Exploring a nanobody interface on a Pseudomonas Rap1a protein

The target is a Rap1a immunity protein domain-containing protein from Pseudomonas, and the sequence used here may be just one domain of it. The site is a largely helical surface with adjoining loops, mixing hydrophobic and polar side chains.

Target sequence: MDGVYMGYISGVSDFSNGILYCAPPGVTNGQNVAVVTKFLKANPEKWTEQAASLIVQALTKAYPACKTK

The binder is a 126-residue nanobody, starting from: QVQLVESGGGLVQAGGSLRLSCAVSGRDPNAVFLGWFRQAPGKEREFVATIEYDGGFTLYADSVKGRFTISRDTAKNMVFLQMNSLKIEDTALYYCAVMRDSYDPSRGKYLFLAYWGQGTQVTVSS

Residues are numbered sequentially along each chain, not by an antibody scheme. Every structure and every effect on binding comes from computer prediction, not measurement. Each mutant is built on the running best and compared with it. Mutations are always in the nanobody, and the starting design is the first running best.

1. Q: What does D54A/F57L do in CDR2? A: Computed binding goes down sharply. Originally, Asp54 grazes the target's Gln50 and Phe57 rests against its Gln57. The mutant cannot be placed reliably on the target. Losing the broad aromatic face may matter, but the two mutations cannot be separated.

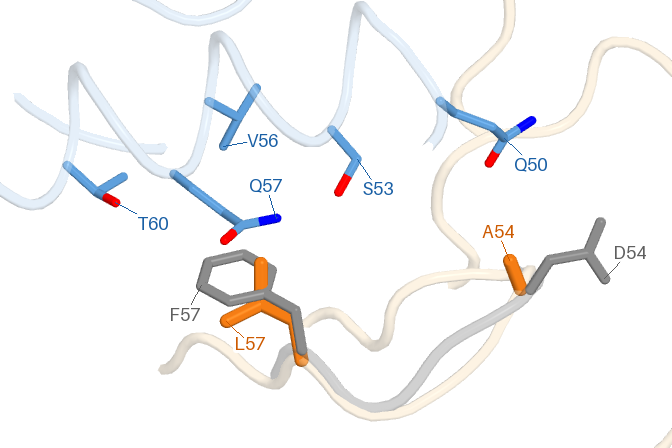
D54A/F57L near target Gln50, Val56 and Gln57, with old side chains gray, new ones orange and target residues blue. Dashes in these pictures mark polar contacts in a single prediction; some don't hold up in repeat predictions, and the text doesn't count them.

2. Q: How does M99Y/F112M in CDR3 fare? A: Computed binding goes down a long way. Tyr99 keeps methionine's contact with the target's Phe15. But where Phe112 lay against the target's Val12, Phe15 and Ala52, Met112 only brushes Phe15, and the binder's Ala114 loses that ring too. Thinner coverage of this hydrophobic patch is a plausible cause.

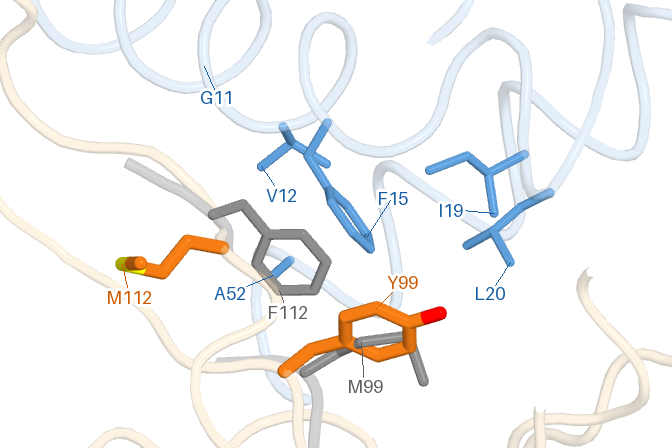
M99Y/F112M beside target Val12, Phe15 and Ala52.

3. Q: What about V32N/L59W, spanning CDR1 and CDR2? A: Computed binding goes down heavily. Val32 had nestled against the target's Ala52 and Ser53, and Leu59 against its Leu20 and Thr60. With one made polar and the other much bulkier, no trustworthy complex emerges.

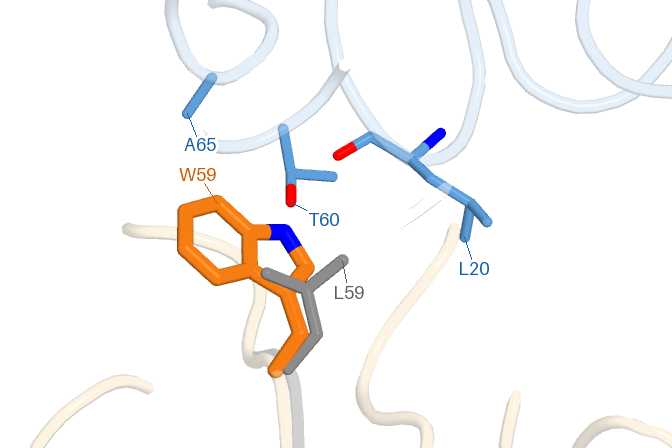
L59W, laid onto the earlier design's pose, near target Leu20, Thr60 and Ala65.

4. Q: How do the aliphatic substitutions V32I/E52L behave? A: Computed binding goes far down. Ile32 keeps valine's contacts and also reaches the target's Gln50, but the backbone hydrogen bond from the binder's Ala31 to Gln50 disappears. Leu52 removes a negative charge near the target's Glu49, while giving up glutamate's hydrogen bond to Ser53. The lost bonds may outweigh the gains.

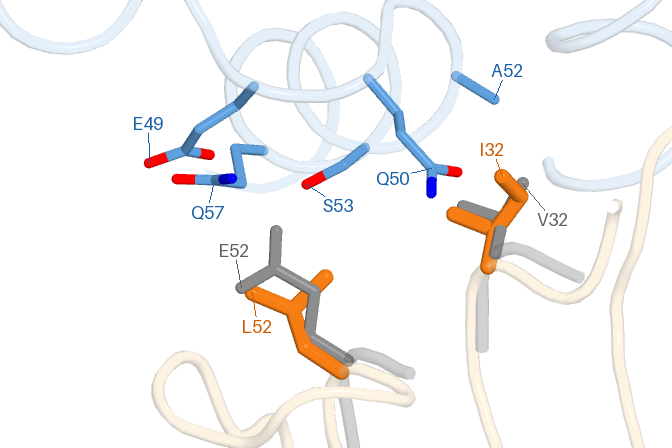
V32I/E52L near target Glu49, Gln50, Ala52 and Ser53.

5. Q: What if two CDR2 side chains trade places, as F57L/L59F? A: Computed binding again goes down steeply. The original ring meets the target's Gln57, and the original leucine its Leu20 and Thr60. Swapping them leaves the binding geometry uncertain, suggesting that shape matters here as well as hydrophobicity.

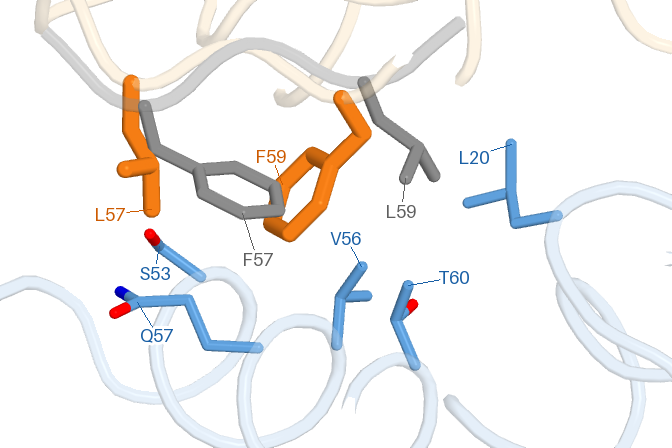
F57L/L59F near target Leu20, Gln57 and Thr60.

6. Q: What comes of adding two hydroxyls with F57Y/F112Y? A: Computed binding goes down by a wide margin, with no dependable placement. The phenylalanines had touched the target's Gln57 and its Val12/Phe15/Ala52 patch, respectively. A hydroxyl buried without a partner can be costly, though either position could be responsible.

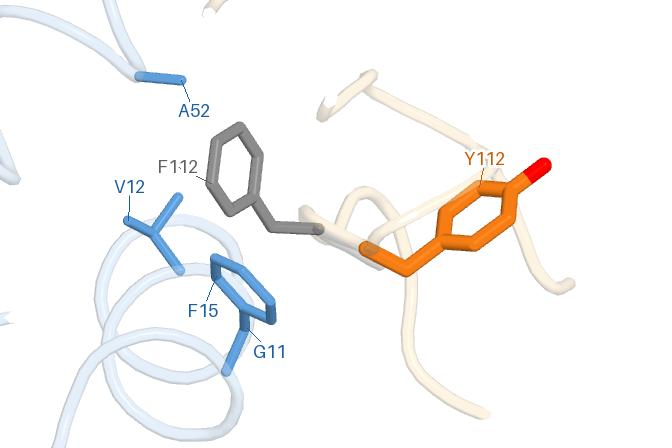
F112Y beside target Gly11, Val12, Phe15 and Ala52.

7. Q: And the larger side chains of F33Y/D101W? A: Computed binding goes down substantially. Tyr33 keeps its contacts with the target's Ser53 and Val56 and adds hydrogen bonding to Ser53. Trp101 retains aspartate's hydrogen bond to the target's Tyr8 and spreads onto Gly11, Val12 and Ala52. The binder's Phe112 loses Ala52, but the contacts hardly explain so large a drop.

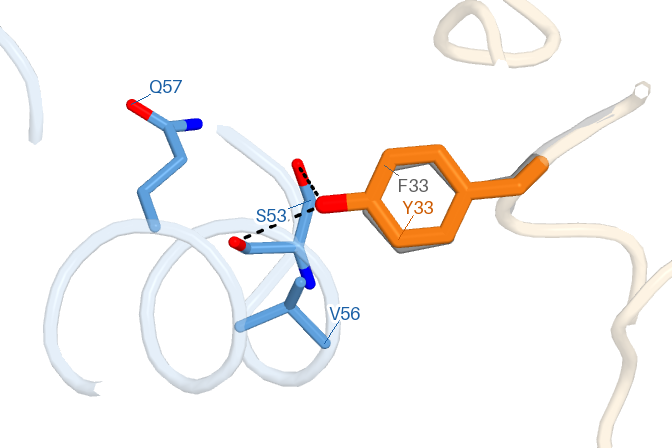
F33Y next to target Ser53, Val56 and Gln57.

8. Q: What follows from A31Y/D101N? A: Computed binding goes down markedly. Before the change, Ala31's backbone hydrogen-bonds to the target's Gln50, and Asp101 to its Tyr8. Afterwards the complex is too uncertain to tell whether the added bulk or the lost charge matters.

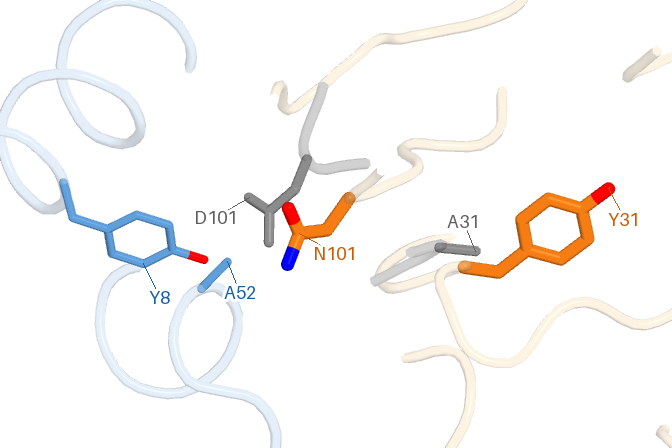
A31Y/D101N, laid onto the earlier design's pose, near target Tyr8 and Ala52.

9. Q: What do two serines in CDR2, E52S/G56S, do? A: Computed binding goes up, making this the running best. Ser52 only skims the target's Ser53, but it removes the negative charge that sat near Glu49. Ser56 lightly touches Glu49, where glycine had no lasting contact. A more neutral, polar surface may suit that acid, although the binder's Asp54 now lies near it. Neither mutation is tested alone.

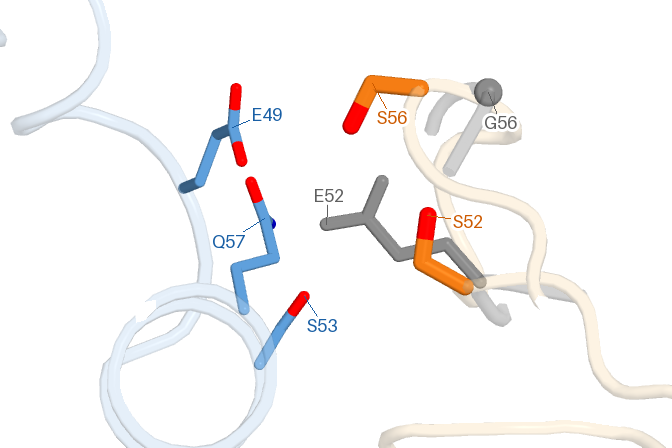
E52S/G56S near target Glu49, Ser53 and Gln57.

10. Q: What does L59W do by itself? A: Computed binding goes down sharply, and the nanobody has no convincing position on the target. This mutant isolates the cost of replacing Leu59. The space by the target's Leu20 and Thr60 probably fits leucine's shape better than a large, rigid ring system.

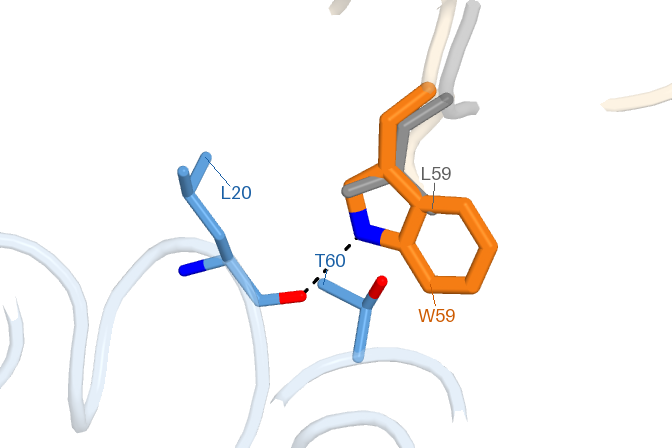
L59W beside target Leu20 and Thr60.

11. Q: What happens when F33L/F57D replaces two rings? A: Computed binding goes a long way down. Phe33 had covered the target's Ser53 and Val56, and Phe57 its neighbouring Gln57. Smaller side chains, one of them charged, may cover this helix poorly, but the modelled complex is too unreliable to show it.

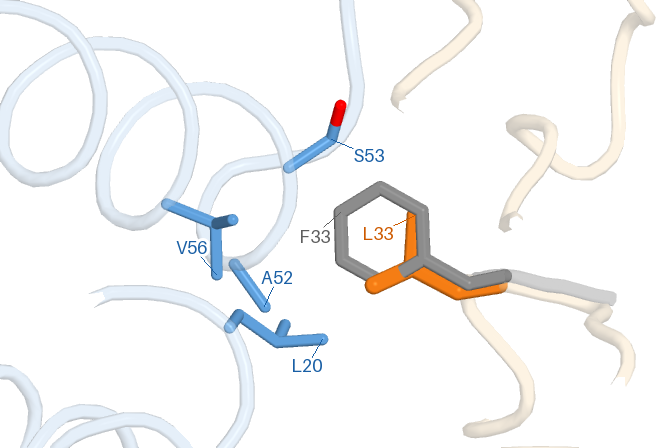
F33L, laid onto the earlier design's pose, near target Ala52, Ser53 and Val56.

12. Q: What is the effect of the isomer swap L113I in CDR3? A: Computed binding goes up, and the mutant becomes the running best. Leucine only grazed the target's Phe15, whereas isoleucine sits against it, perhaps because it branches closer to the backbone. The loop's other contacts shift: Lys109 meets the target's Tyr8, Tyr110 moves from Tyr8 to Gly11, and Phe112 pulls back from Val12 and Phe15. The binder's Asp62 also reaches the target's Ala65.

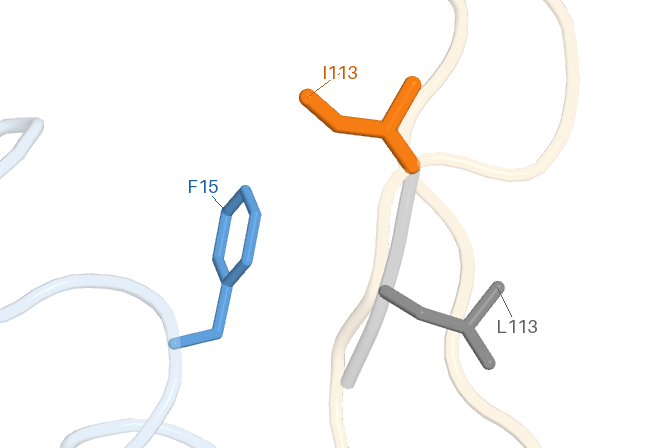
L113I beside target Phe15.

13. Q: How does S56F/L59P play out in CDR2? A: Computed binding goes down heavily, leaving no credible bound arrangement. In the running best, Ser56 now hydrogen-bonds to the target's Glu49, which phenylalanine's side chain cannot do. Proline constrains the backbone and lacks leucine's reach toward Leu20 and Thr60. Either could be damaging.

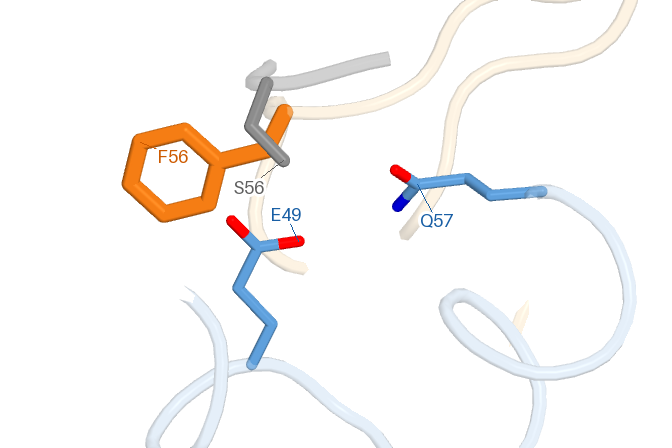
S56F near target Glu49 and Gln57.

14. Q: What about A31I/F112K, in CDR1 and CDR3? A: Computed binding goes up, and both mutations join the running best. Ile31 keeps the backbone hydrogen bond to the target's Gln50. Lys112 just brushes the target's Phe15, as Phe112 did by this stage, and the Asp62 contact with Ala65 goes. These contacts do not explain the gain, though the earlier retreat of position 112 may be why it accepts a charge.

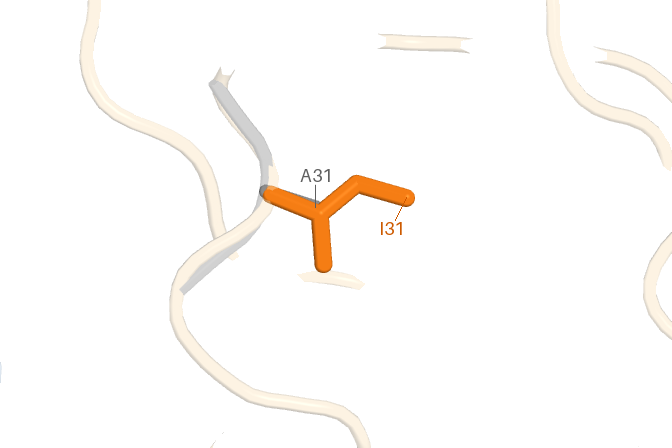
A31I, with no target residue close enough to be drawn.

15. Q: What does K109R/L111F do in CDR3? A: Computed binding goes down considerably. Arg109 adds a hydrogen bond to the target's Tyr8. Phe111 keeps leucine's contacts with Val12 and Phe15 and reaches Ala52, but loses the backbone-to-backbone hydrogen bond with Gly11. The ring may push the loop out of register, although Arg109 could share the blame.

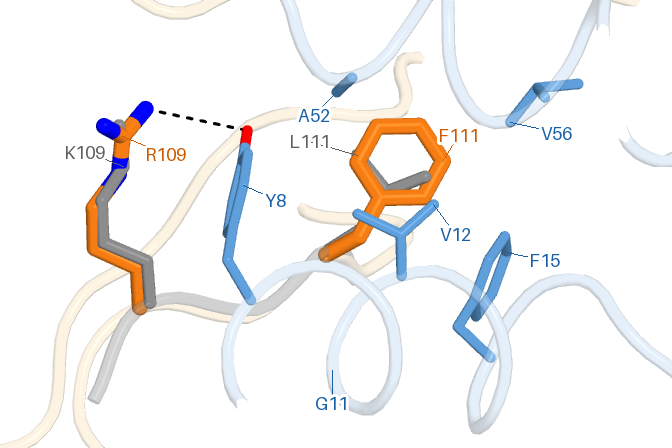
K109R/L111F near target Tyr8, Gly11, Val12 and Phe15.

16. Q: How does Y53V in CDR2 compare? A: Computed binding stays about level, so the running best is kept. Tyrosine and valine both make only glancing contact with the target's Gln50, suggesting that this ring contributes little.

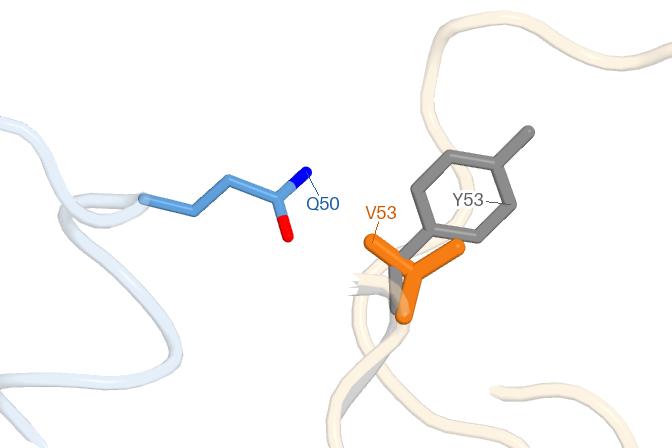
Y53V near target Gln50.

17. Q: What results from Y53H/I113Q? A: Computed binding goes down steeply, and the docking becomes unreliable. Tyr53 was marginal at the target's Gln50, while Ile113 lay against Phe15. Putting a polar amide by that ring is the likelier cause, but the mutations are not separated.

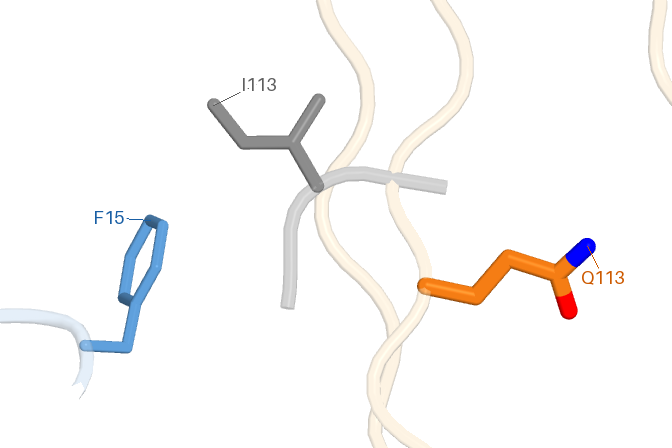
I113Q, laid onto the earlier design's pose, beside target Phe15.

18. Q: What happens when L111G removes a CDR3 side chain? A: Computed binding goes far down. Gly111 holds no lasting contact, losing both the target's Val12 and Phe15 and the backbone bond to Gly11. The binder's Lys109 leaves Tyr8. New contacts from Asp101 to Ala52, Tyr103 to Tyr8 and Tyr110 to Phe15 do not compensate, so Leu111 appears to anchor the loop.

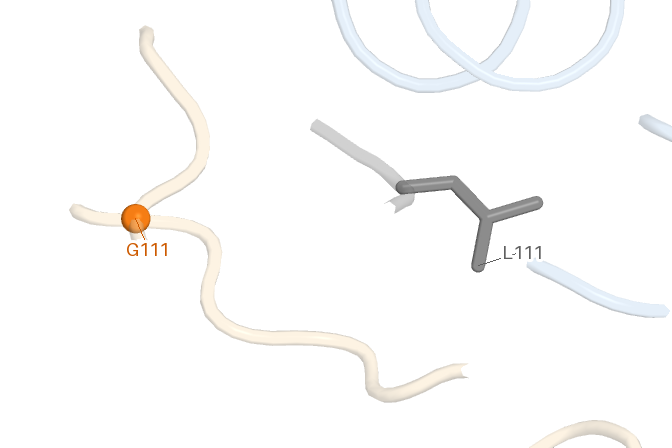
L111G, with the old binder laid onto the new pose and no target residue close enough to be drawn.

19. Q: What does trimming a carbon with I113V do? A: Computed binding is essentially unchanged, and the running best stands. Valine still rests against the target's Phe15, consistent with branching near the backbone mattering more than length.

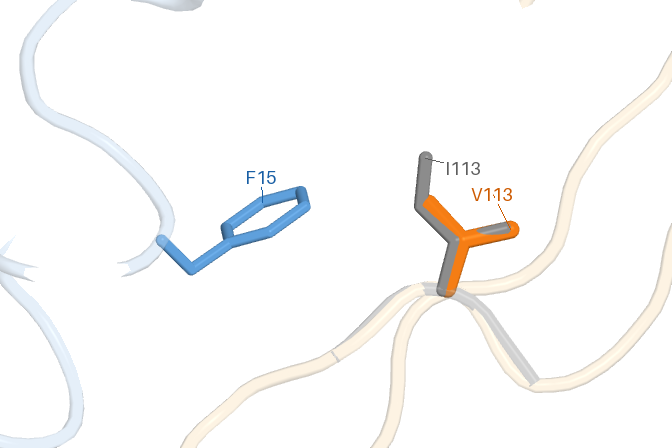
I113V beside target Phe15.

The best design overall carries A31I/E52S/G56S/F112K/L113I. It has a confidently modelled interface and far better computed binding than the start.

Final sequence: QVQLVESGGGLVQAGGSLRLSCAVSGRDPNIVFLGWFRQAPGKEREFVATISYDGSFTLYADSVKGRFTISRDTAKNMVFLQMNSLKIEDTALYYCAVMRDSYDPSRGKYLKIAYWGQGTQVTVSS

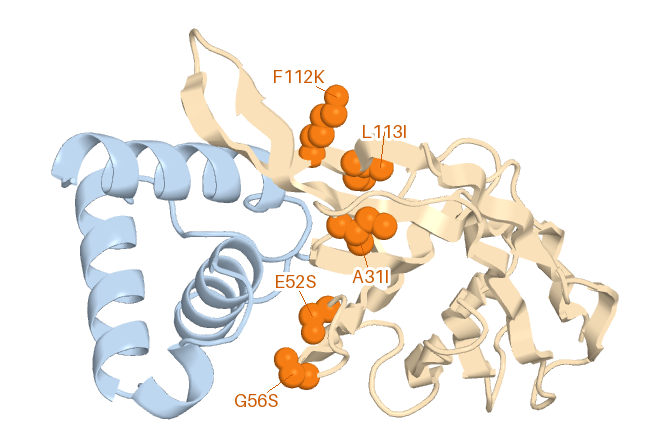
The whole final complex, with the target pale blue, the binder pale orange and side chains that differ from the start as orange spheres.

So what does this target want? The predictions favor well-fitted aliphatic side chains around its Val12 and Phe15: leucine at binder position 111, with its backbone bonded to Gly11, and isoleucine or valine at 113. They also favor keeping Leu59 against the target's Leu20 and Thr60, beside framework Phe37 and Phe47, which cover Ile19. Near the target's Glu49, the serine pair at 52 and 56 is preferred.

The binder's Val32, Phe33 and Phe57 line the target's helix from Ala52 to Gln57, Met99 meets Phe15, and Asp101 and Lys109 meet Tyr8. Keeping them is the cautious choice, though each is only ever changed in a pair. The backbone bond from binder position 31 to Gln50 also looks worth preserving. Position 53 accepts valine, and 112 accepts lysine once Ile113 is present. The predictions argue against tryptophan at 59, glycine at 111, and trading backbone hydrogen bonds for extra side-chain contact.